Side-chain changes in a minibinder against VapC9

The target was the putative ribonuclease VapC9: MNILDASAIFNLFQGGKYEILVMGATIPLARYEIGNILWKNYNIRGRISKEEALKSGTVLFELFDSIEPVKPSSELTLSLSLEEGLTFYDSSYLVSAIETGYNLVTDDMKLYKIASSKVRVMTSSDLK

The starting minibinder was: SGKRERERMKLKRMLWTMALQLATRIRDMRKKAAASPVGSAAWRAYEVVARYLTKWLKTAIRLFAELNSGEETAELEREAQKILNS

Co-folded model of the target and the binder:
């Protein structure tokens, strides 16, 4: 039903919306984006120990393994990225939504705005 | 030091909150399954979600137990069970 980008996955996790995560889909590369988000949010904020980051990361990566993977067409992903000025990764989420017919869920406003003319787009906070 | 103790307490609270939120979502999924025709696609979907959330609840409790006493872990388990039964 929903293609979740890394921003949405992280924010839904932080908000305790675990059932929405299990029911969603994402691209495999989102794992690495999530790892980088986790590293930045804990390391840059300076409020959370290494142990807290590792333990919360353990749960988050187990959660990620439950999210349905999708594989967008590489050719369409590249074409759309060039046309719209998106990174290949942002285009991957958009093309995944186009090819599945699922909603796109993102908290990245650049991706949101570009995607809104092509698919149904929501933020993580639009989901209850 | 006081900094390490504050960080440990924050992690303890985080894992506690996560476990109780998971229990809440499991309860909600089980209620939705019970309100669906047995064997329906909706019933199966809610059951699958409840099973994944249960696995994550067990993981959160295990991580909590690595940092906290057996008595504190037993308290978390009791509180989670109260939610599951509610």
């Amino acid at each position: 039903m929903n293609i979740l980008d890394a921003s949405a996955i992280f924010n839904l996790f932080q908000g305790g919306k675990y059932e929405i995560l299990v029911m969603g889909a994402t691209i495999p590369l989102a794992r690495y984006e999530i790892g980088n988000i986790l590293w930045k949010n804990y390391n840059i904020r300076g409020r959370i120990s290494k142990e807290e980051a590792l333990k919360s990361g353990t749960v988050l990566f187990e959660l990620f393994d439950s999210i349905e993977p999708v594989k967008p067409s590489s050719e369409l992903t590249l074409s759309l990225s060039l046309e719209e000025g998106l990174t290949f990764y942002d285009s991957s989420y958009l093309v995944s939504a186009i090819e599945t017919g699922y909603n796109l869920v993102t908290d990245d406003m650049k991706l949101y705005k570009i995607a809104s003319s092509k698919v149904r787009v929501m933020t993580s906070s639009d989901l209850k | 030091s006081g900094k390490r103790e504050r960080e440990r307490m924050k992690l303890k609270r985080m894992l506690w909150t996560m476990a109780l939120q998971l229990a809440t979502r499991i309860r909600d999924m089980r209620k939705k399954a019970a309100a669906s025709p047995v064997g329906s696609a909706a019933w199966r979907a809610y059951e699958v979600v409840a099973r994944y959330l249960t696995k994550w609840l067990k993981t959160a409790i295990r991580l909590f137990a690595e940092l906290n006493s057996g008595e504190e872990t037993a308290e978390l388990e009791r509180e989670a069970q109260k939610i599951l039964n509610s």

All structures and binding outcomes here were computed rather than measured.

Arg25→Thr + Tyr52→Val left the design a far stronger predicted binder. On the binder's first helix, Arg25 had formed a salt bridge with target Glu19 and a hydrogen bond to the backbone of target Gly16. Threonine only grazed this patch, and binder Lys32 took over the salt bridge. On the second helix, Val52 kept tyrosine's contacts with target Val22 and Ser66. Smaller side chains may have let the helices settle better, though neither change was tested alone. Both were carried forward.

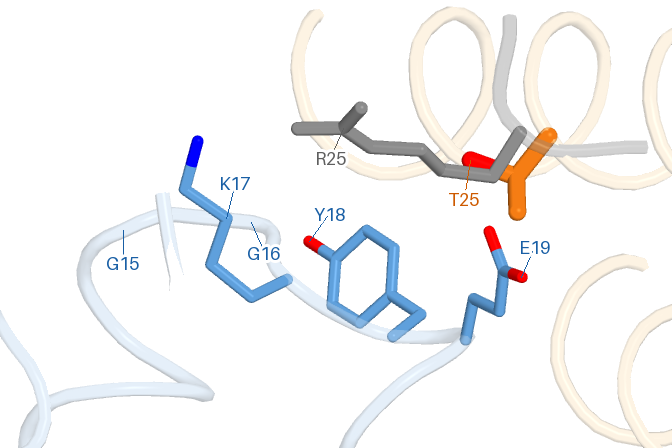
Arg25→Thr beside target Gly16, Tyr18 and Glu19, with the old side chain gray, the new one orange and target residues blue. Here and below, any dashes link polar atoms that lie close in one sampled model; the text follows the consensus of the predictions, so the two can differ.

Versus the best design so far, the Lys10→Ala + Val48→Arg + Leu67→Thr mutant was predicted to bind far more strongly. Val48 had made no lasting contact, whereas arginine hydrogen-bonded to the backbone of target Val22 and Ser66. Ala10 gave up lysine's bonds to target Arg47 and Glu52, and Thr67 drew back from target Lys55. Arginine's reach to the backbone was a plausible source of the gain, but the credit could not be divided. All three changes were kept.

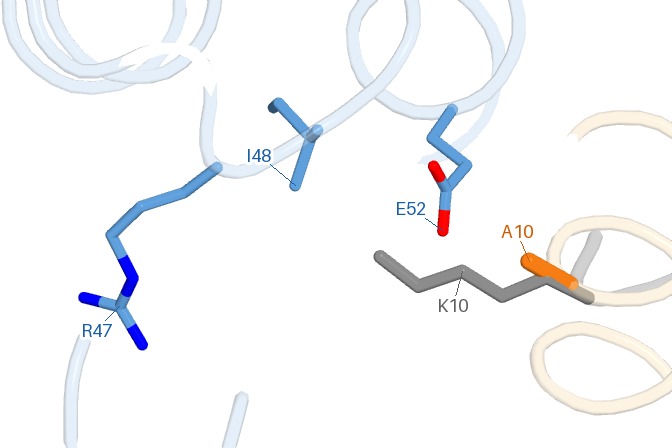
Lys10→Ala beside target Arg47, Ile48 and Glu52.

The Gln21→Met + Leu53→Tyr mutant bound far worse in the prediction. Gln21 had hydrogen-bonded to target Tyr18, and Leu53 had rested against target Tyr18 and Val22. The mutant could not be placed reliably on the target, so there were no new contacts to explain the loss.

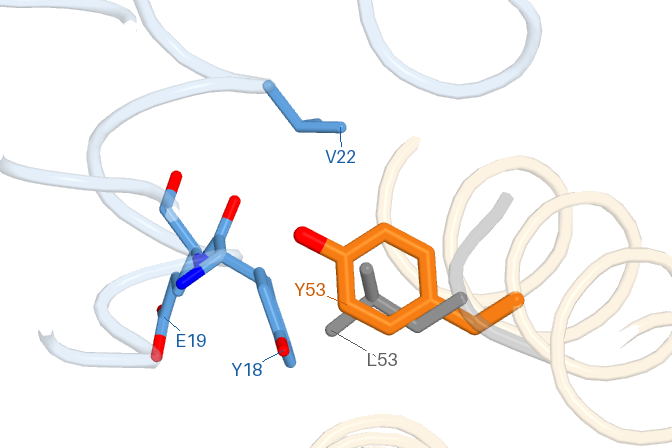
Leu53→Tyr with target Tyr18, Glu19 and Val22.

The Leu15→Trp mutant was a weaker predicted binder than the best design so far. Leucine, on the first helix, had only brushed target Lys55, while tryptophan lay against target Lys55, Ser56 and Val59. However, binder Leu11 lost its contact with that lysine, suggesting that the large ring gained surface at a neighbor's expense.

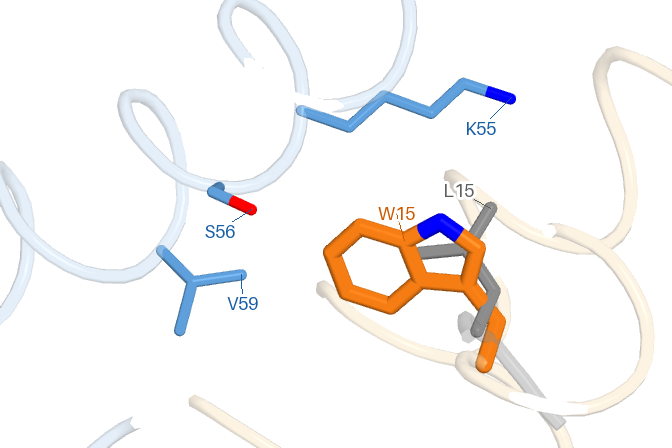
Leu15→Trp beside target Lys55, Ser56 and Val59.

Thr25→Gln left predicted binding about the same, so threonine stayed. Where threonine had simply leaned on target Glu19, glutamine hydrogen-bonded to the backbone of target Gly16, Tyr18 and Glu19. Polar groups must shed water to bond with each other, which may have cancelled the benefit.

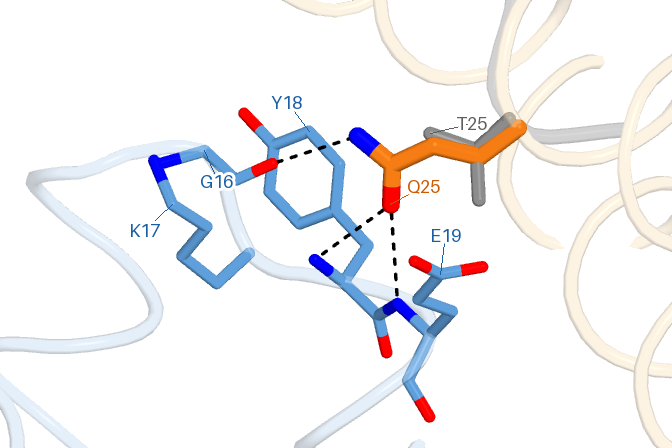
Thr25→Gln beside target Gly16, Lys17, Tyr18 and Glu19.

Against the best design so far, the Leu53→Met mutant was computed to be the weaker binder. Leucine had touched both Tyr18 and Val22 of the target, but methionine kept only the tyrosine. A branched side chain apparently filled this hydrophobic spot better than a slender, flexible one.

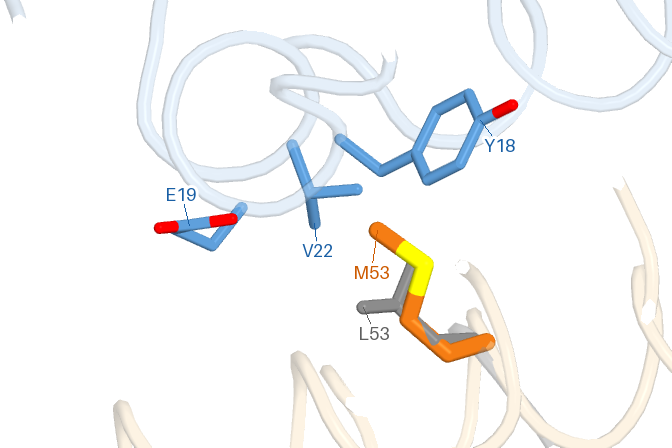
Leu53→Met beside target Tyr18, Glu19 and Val22.

The Met18→Val + Leu63→Pro + Glu66→Lys mutant was predicted to bind far worse. Valine scarcely reached target Phe13 and Val59, where methionine had nestled. Pro63 lost contact with target Thr58, and proline tends to disrupt helices. Reversing the charge at binder position 66 removed a salt bridge to target Lys55. Any of these could have contributed.

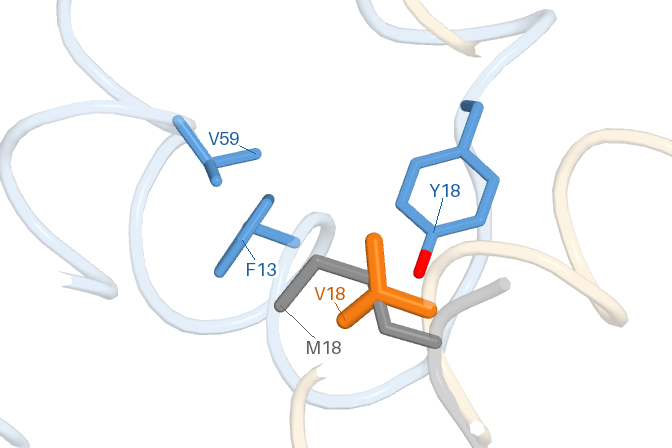
Met18→Val beside target Phe13, Tyr18 and Val59.

The Met14→Tyr + Val49→Leu + Thr59→Arg mutant was a far weaker modelled binder than the best design so far. Binder residue 14 shifted from target Glu52 to Gln14 and Ser56, and Arg59 replaced a hydrogen bond to target Glu62 with a salt bridge. Leu49 kept target Val22 but lost Glu19 and Met23, while neighboring binder Arg48 lost its hydrogen bonds to the target backbone. These losses may have outweighed the new contacts.

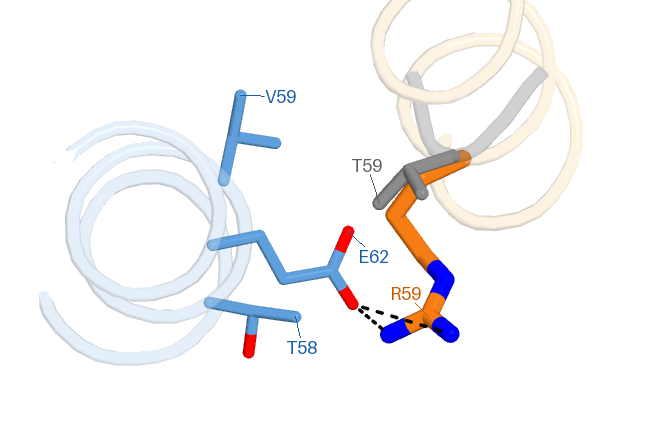
Thr59→Arg beside target Thr58, Val59 and Glu62.

Gln21→Leu left the design about as good a predicted binder and was not adopted. Glutamine's hydrogen bond to target Tyr18 disappeared, and leucine only skimmed target Gly16 and Tyr18, so that bond seemed to be worth little.

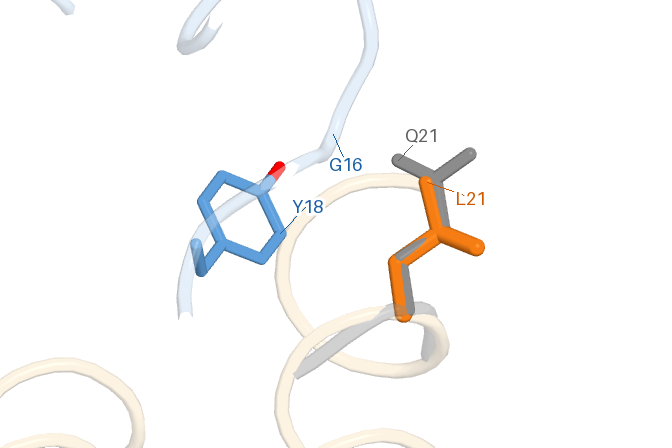
Gln21→Leu beside target Gly16 and Tyr18.

Compared with the best design so far, the Ala10→Tyr + Thr25→Tyr mutant was expected to bind far more weakly. Both rings added contact from the first helix, Tyr10 with target Glu52 and Tyr25 around target Gly16, Tyr18 and Glu19. Yet binder Val49 parted from target Glu19 and Met23, as though the extra bulk had shifted the second helix.

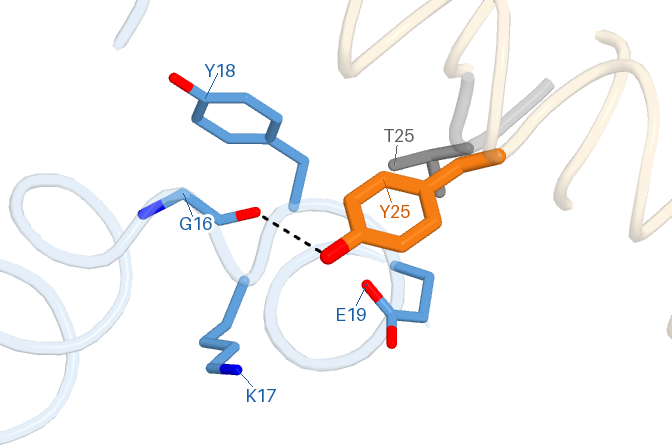
Thr25→Tyr beside target Gly16, Lys17, Tyr18 and Glu19.

The Leu11→Phe mutant bound far worse, as modelled. Leucine had fitted among target Glu51, Glu52 and Lys55, charged residues whose carbon stems can offer a nonpolar surface. Phenylalanine lost target Glu51, and binder Met14 lost target Glu52. The rigid ring was probably a poor shape for this site.

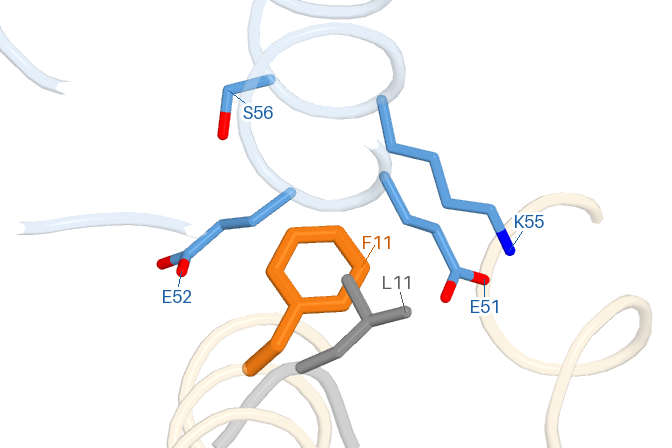
Leu11→Phe beside target Glu51, Glu52, Lys55 and Ser56.

The Thr59→Arg mutant was a stronger predicted binder than the best design so far. Threonine had hydrogen-bonded to target Glu62, whereas arginine formed a salt bridge with it and lay along target Thr58. Binder Met14, Leu15 and Met18 also gained contacts. A long, positive side chain seemed to suit this acidic spot, and the change was carried forward. Its earlier failure alongside Met14→Tyr + Val49→Leu therefore probably arose from one or both companions.

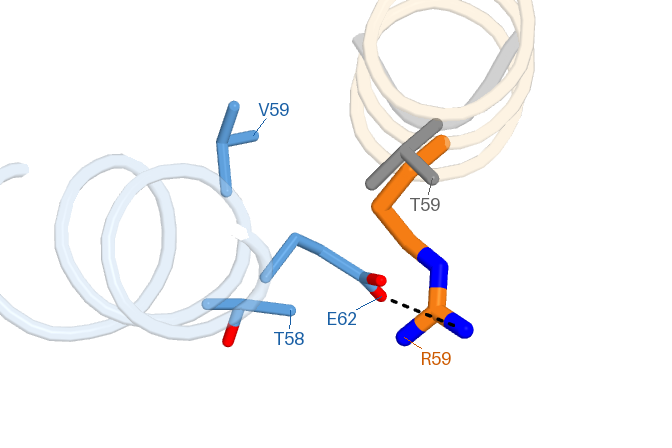
Thr59→Arg beside target Thr58, Val59 and Glu62.

Leu11→Lys left the design a far weaker predicted binder. Lysine kept leucine's target neighbors and even added a salt bridge to target Glu51, but binder Leu15, Met18 and Tyr46 each lost contacts. Together with the phenylalanine result, this suggested that the site preferred a compact aliphatic side chain despite its charged surroundings.

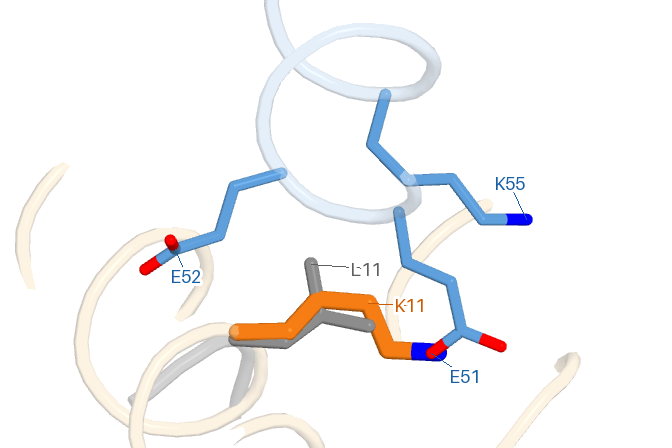
Leu11→Lys beside target Glu51, Glu52 and Lys55.

Versus the best design so far, the Leu22→Met mutant was predicted to be the weaker binder. Both side chains met target Tyr18, but with methionine, binder Leu53 lost target Val22 and binder Trp56 lost target Phe13 and Leu21. Leucine may have braced these second-helix residues in place.

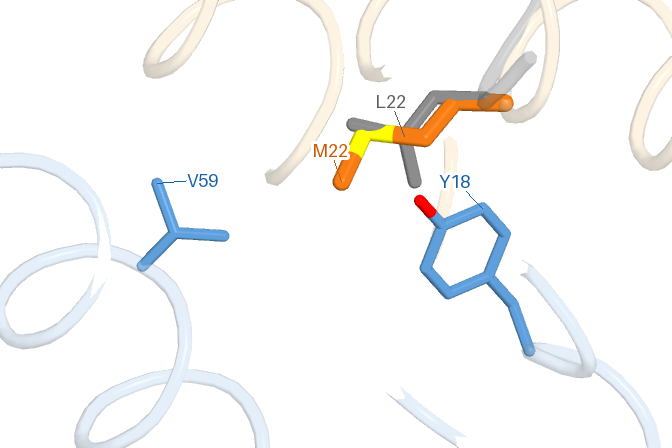
Leu22→Met beside target Tyr18 and Val59.

The Glu7→Leu + Ala60→Glu + Glu66→Lys mutant was computed to bind far worse. Glu7 had touched target Ser49, Ala60 had lain just within reach of target Val59, and Glu66 had paired with target Lys55. No trustworthy complex emerged, so a charge beside the valine and repulsion between the lysines were only possible explanations.

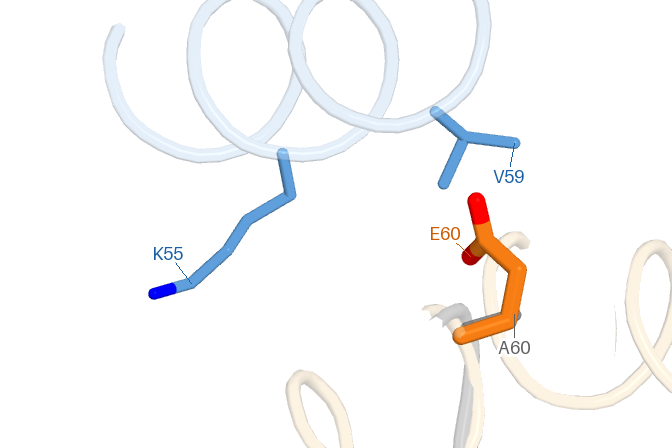
Ala60→Glu near target Lys55 and Val59, with the mutant laid onto the earlier design's pose.

The Met18→Val + Tyr46→Phe + Leu63→Ser mutant was a far weaker predicted binder than the best design so far. Val18 gave up methionine's close fit with target Phe13, Ser56 and Val59, Phe46 lost target Met23, and Ser63 left target Thr58 and hardly reached Lys55. Thinner packing along both helices was the likely cause, though no single change could be blamed.

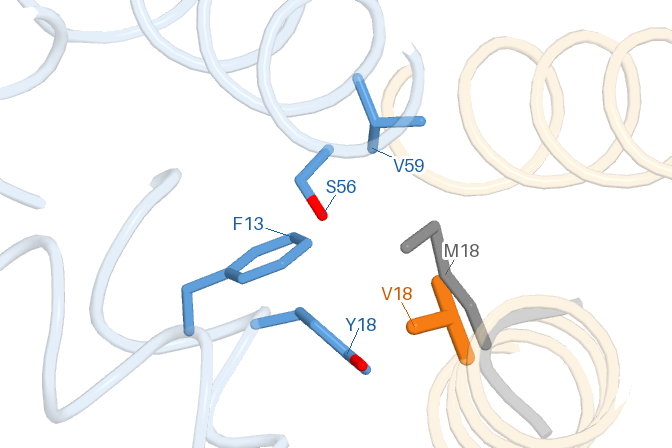
Met18→Val beside target Phe13, Tyr18, Ser56 and Val59.

Leu15→Tyr + Arg48→Ile made predicted binding far weaker. Tyrosine only glanced off target Lys55, where leucine had by now settled. Isoleucine, whose side chain cannot donate hydrogen bonds, lost arginine's hold on the backbone of target Val22 and Ser66. Either loss could have mattered.

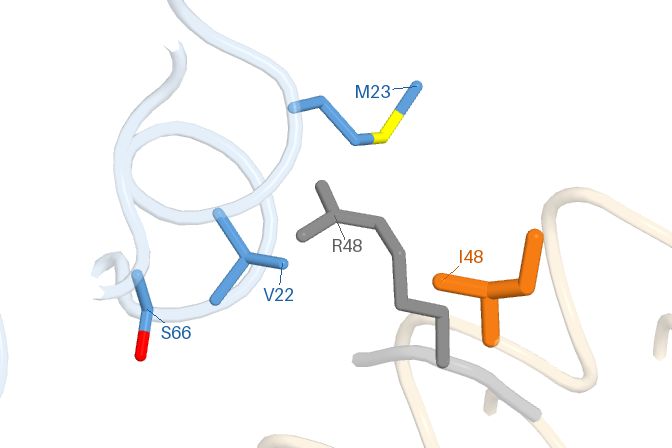
Arg48→Ile beside target Val22, Met23 and Ser66.

Against the best design so far, the Glu7→Asp mutant was expected to bind about equally well. Both acids rested on target Ser49, so length seemed unimportant near the start of the first helix. Glutamate stayed.

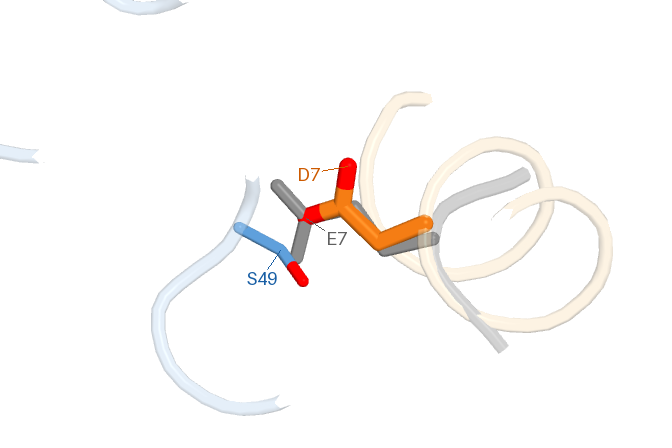
Glu7→Asp beside target Ser49.

The Leu63→Gln + Thr67→Trp mutant bound far worse in the prediction. Gln63 hydrogen-bonded to the backbone of target Lys55 but lost target Thr58. Trp67 pressed against target Glu51 and Lys55, where threonine had made little contact. Binder Leu11, Met14 and Leu15 all lost contacts with this same stretch, suggesting that the new side chains displaced the first helix.

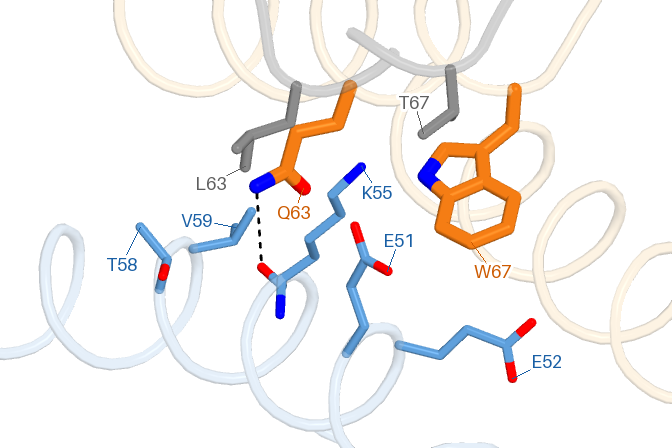
Leu63→Gln + Thr67→Trp beside target Glu51, Glu52, Lys55, Thr58 and Val59.

The best design overall carried Lys10→Ala + Arg25→Thr + Val48→Arg + Tyr52→Val + Thr59→Arg + Leu67→Thr. It was predicted to bind far better than the start, with a confidently modelled interface.

Its sequence was: SGKRERERMALKRMLWTMALQLATTIRDMRKKAAASPVGSAAWRAYERVARVLTKWLKRAIRLFAETNSGEETAELEREAQKILNS

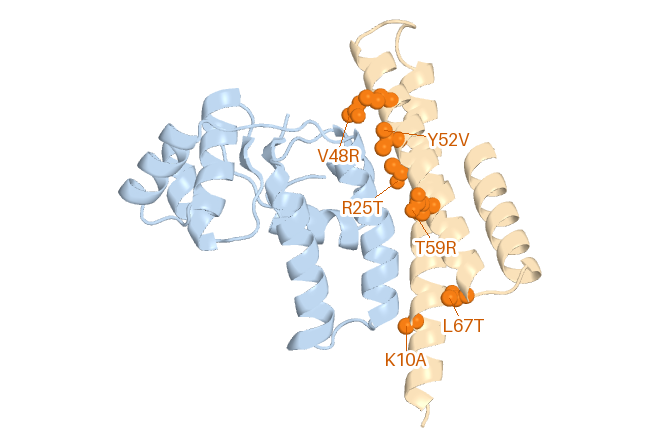
The final complex, with the target pale blue, the binder pale orange and side chains that differ from the start as orange spheres.

The predictions favored a hydrophobic center, with binder Met18, Leu22, Val49, Leu53 and Trp56 covering the target surface around Phe13, Tyr18, Val22 and Val59. Binder Trp56 reached widely across it but was never varied. Leucine was preferred to methionine at binder positions 22 and 53, and strongly preferred to phenylalanine or lysine at 11. Around this center, the clearest gain came from binder Arg59 facing target Glu62.

On the less direct evidence of combined changes, the predictions also favored binder Arg48 against the target backbone, binder Leu63 and Glu66 beside target Lys55, and modest side chains at binder positions 10, 25, 52 and 67. They argued against aromatic bulk at binder position 15 and, less certainly, against shortening Met18 or reversing the charge of Glu66. New rings or polar bonds tended not to improve predicted binding when they came at the cost of existing packing.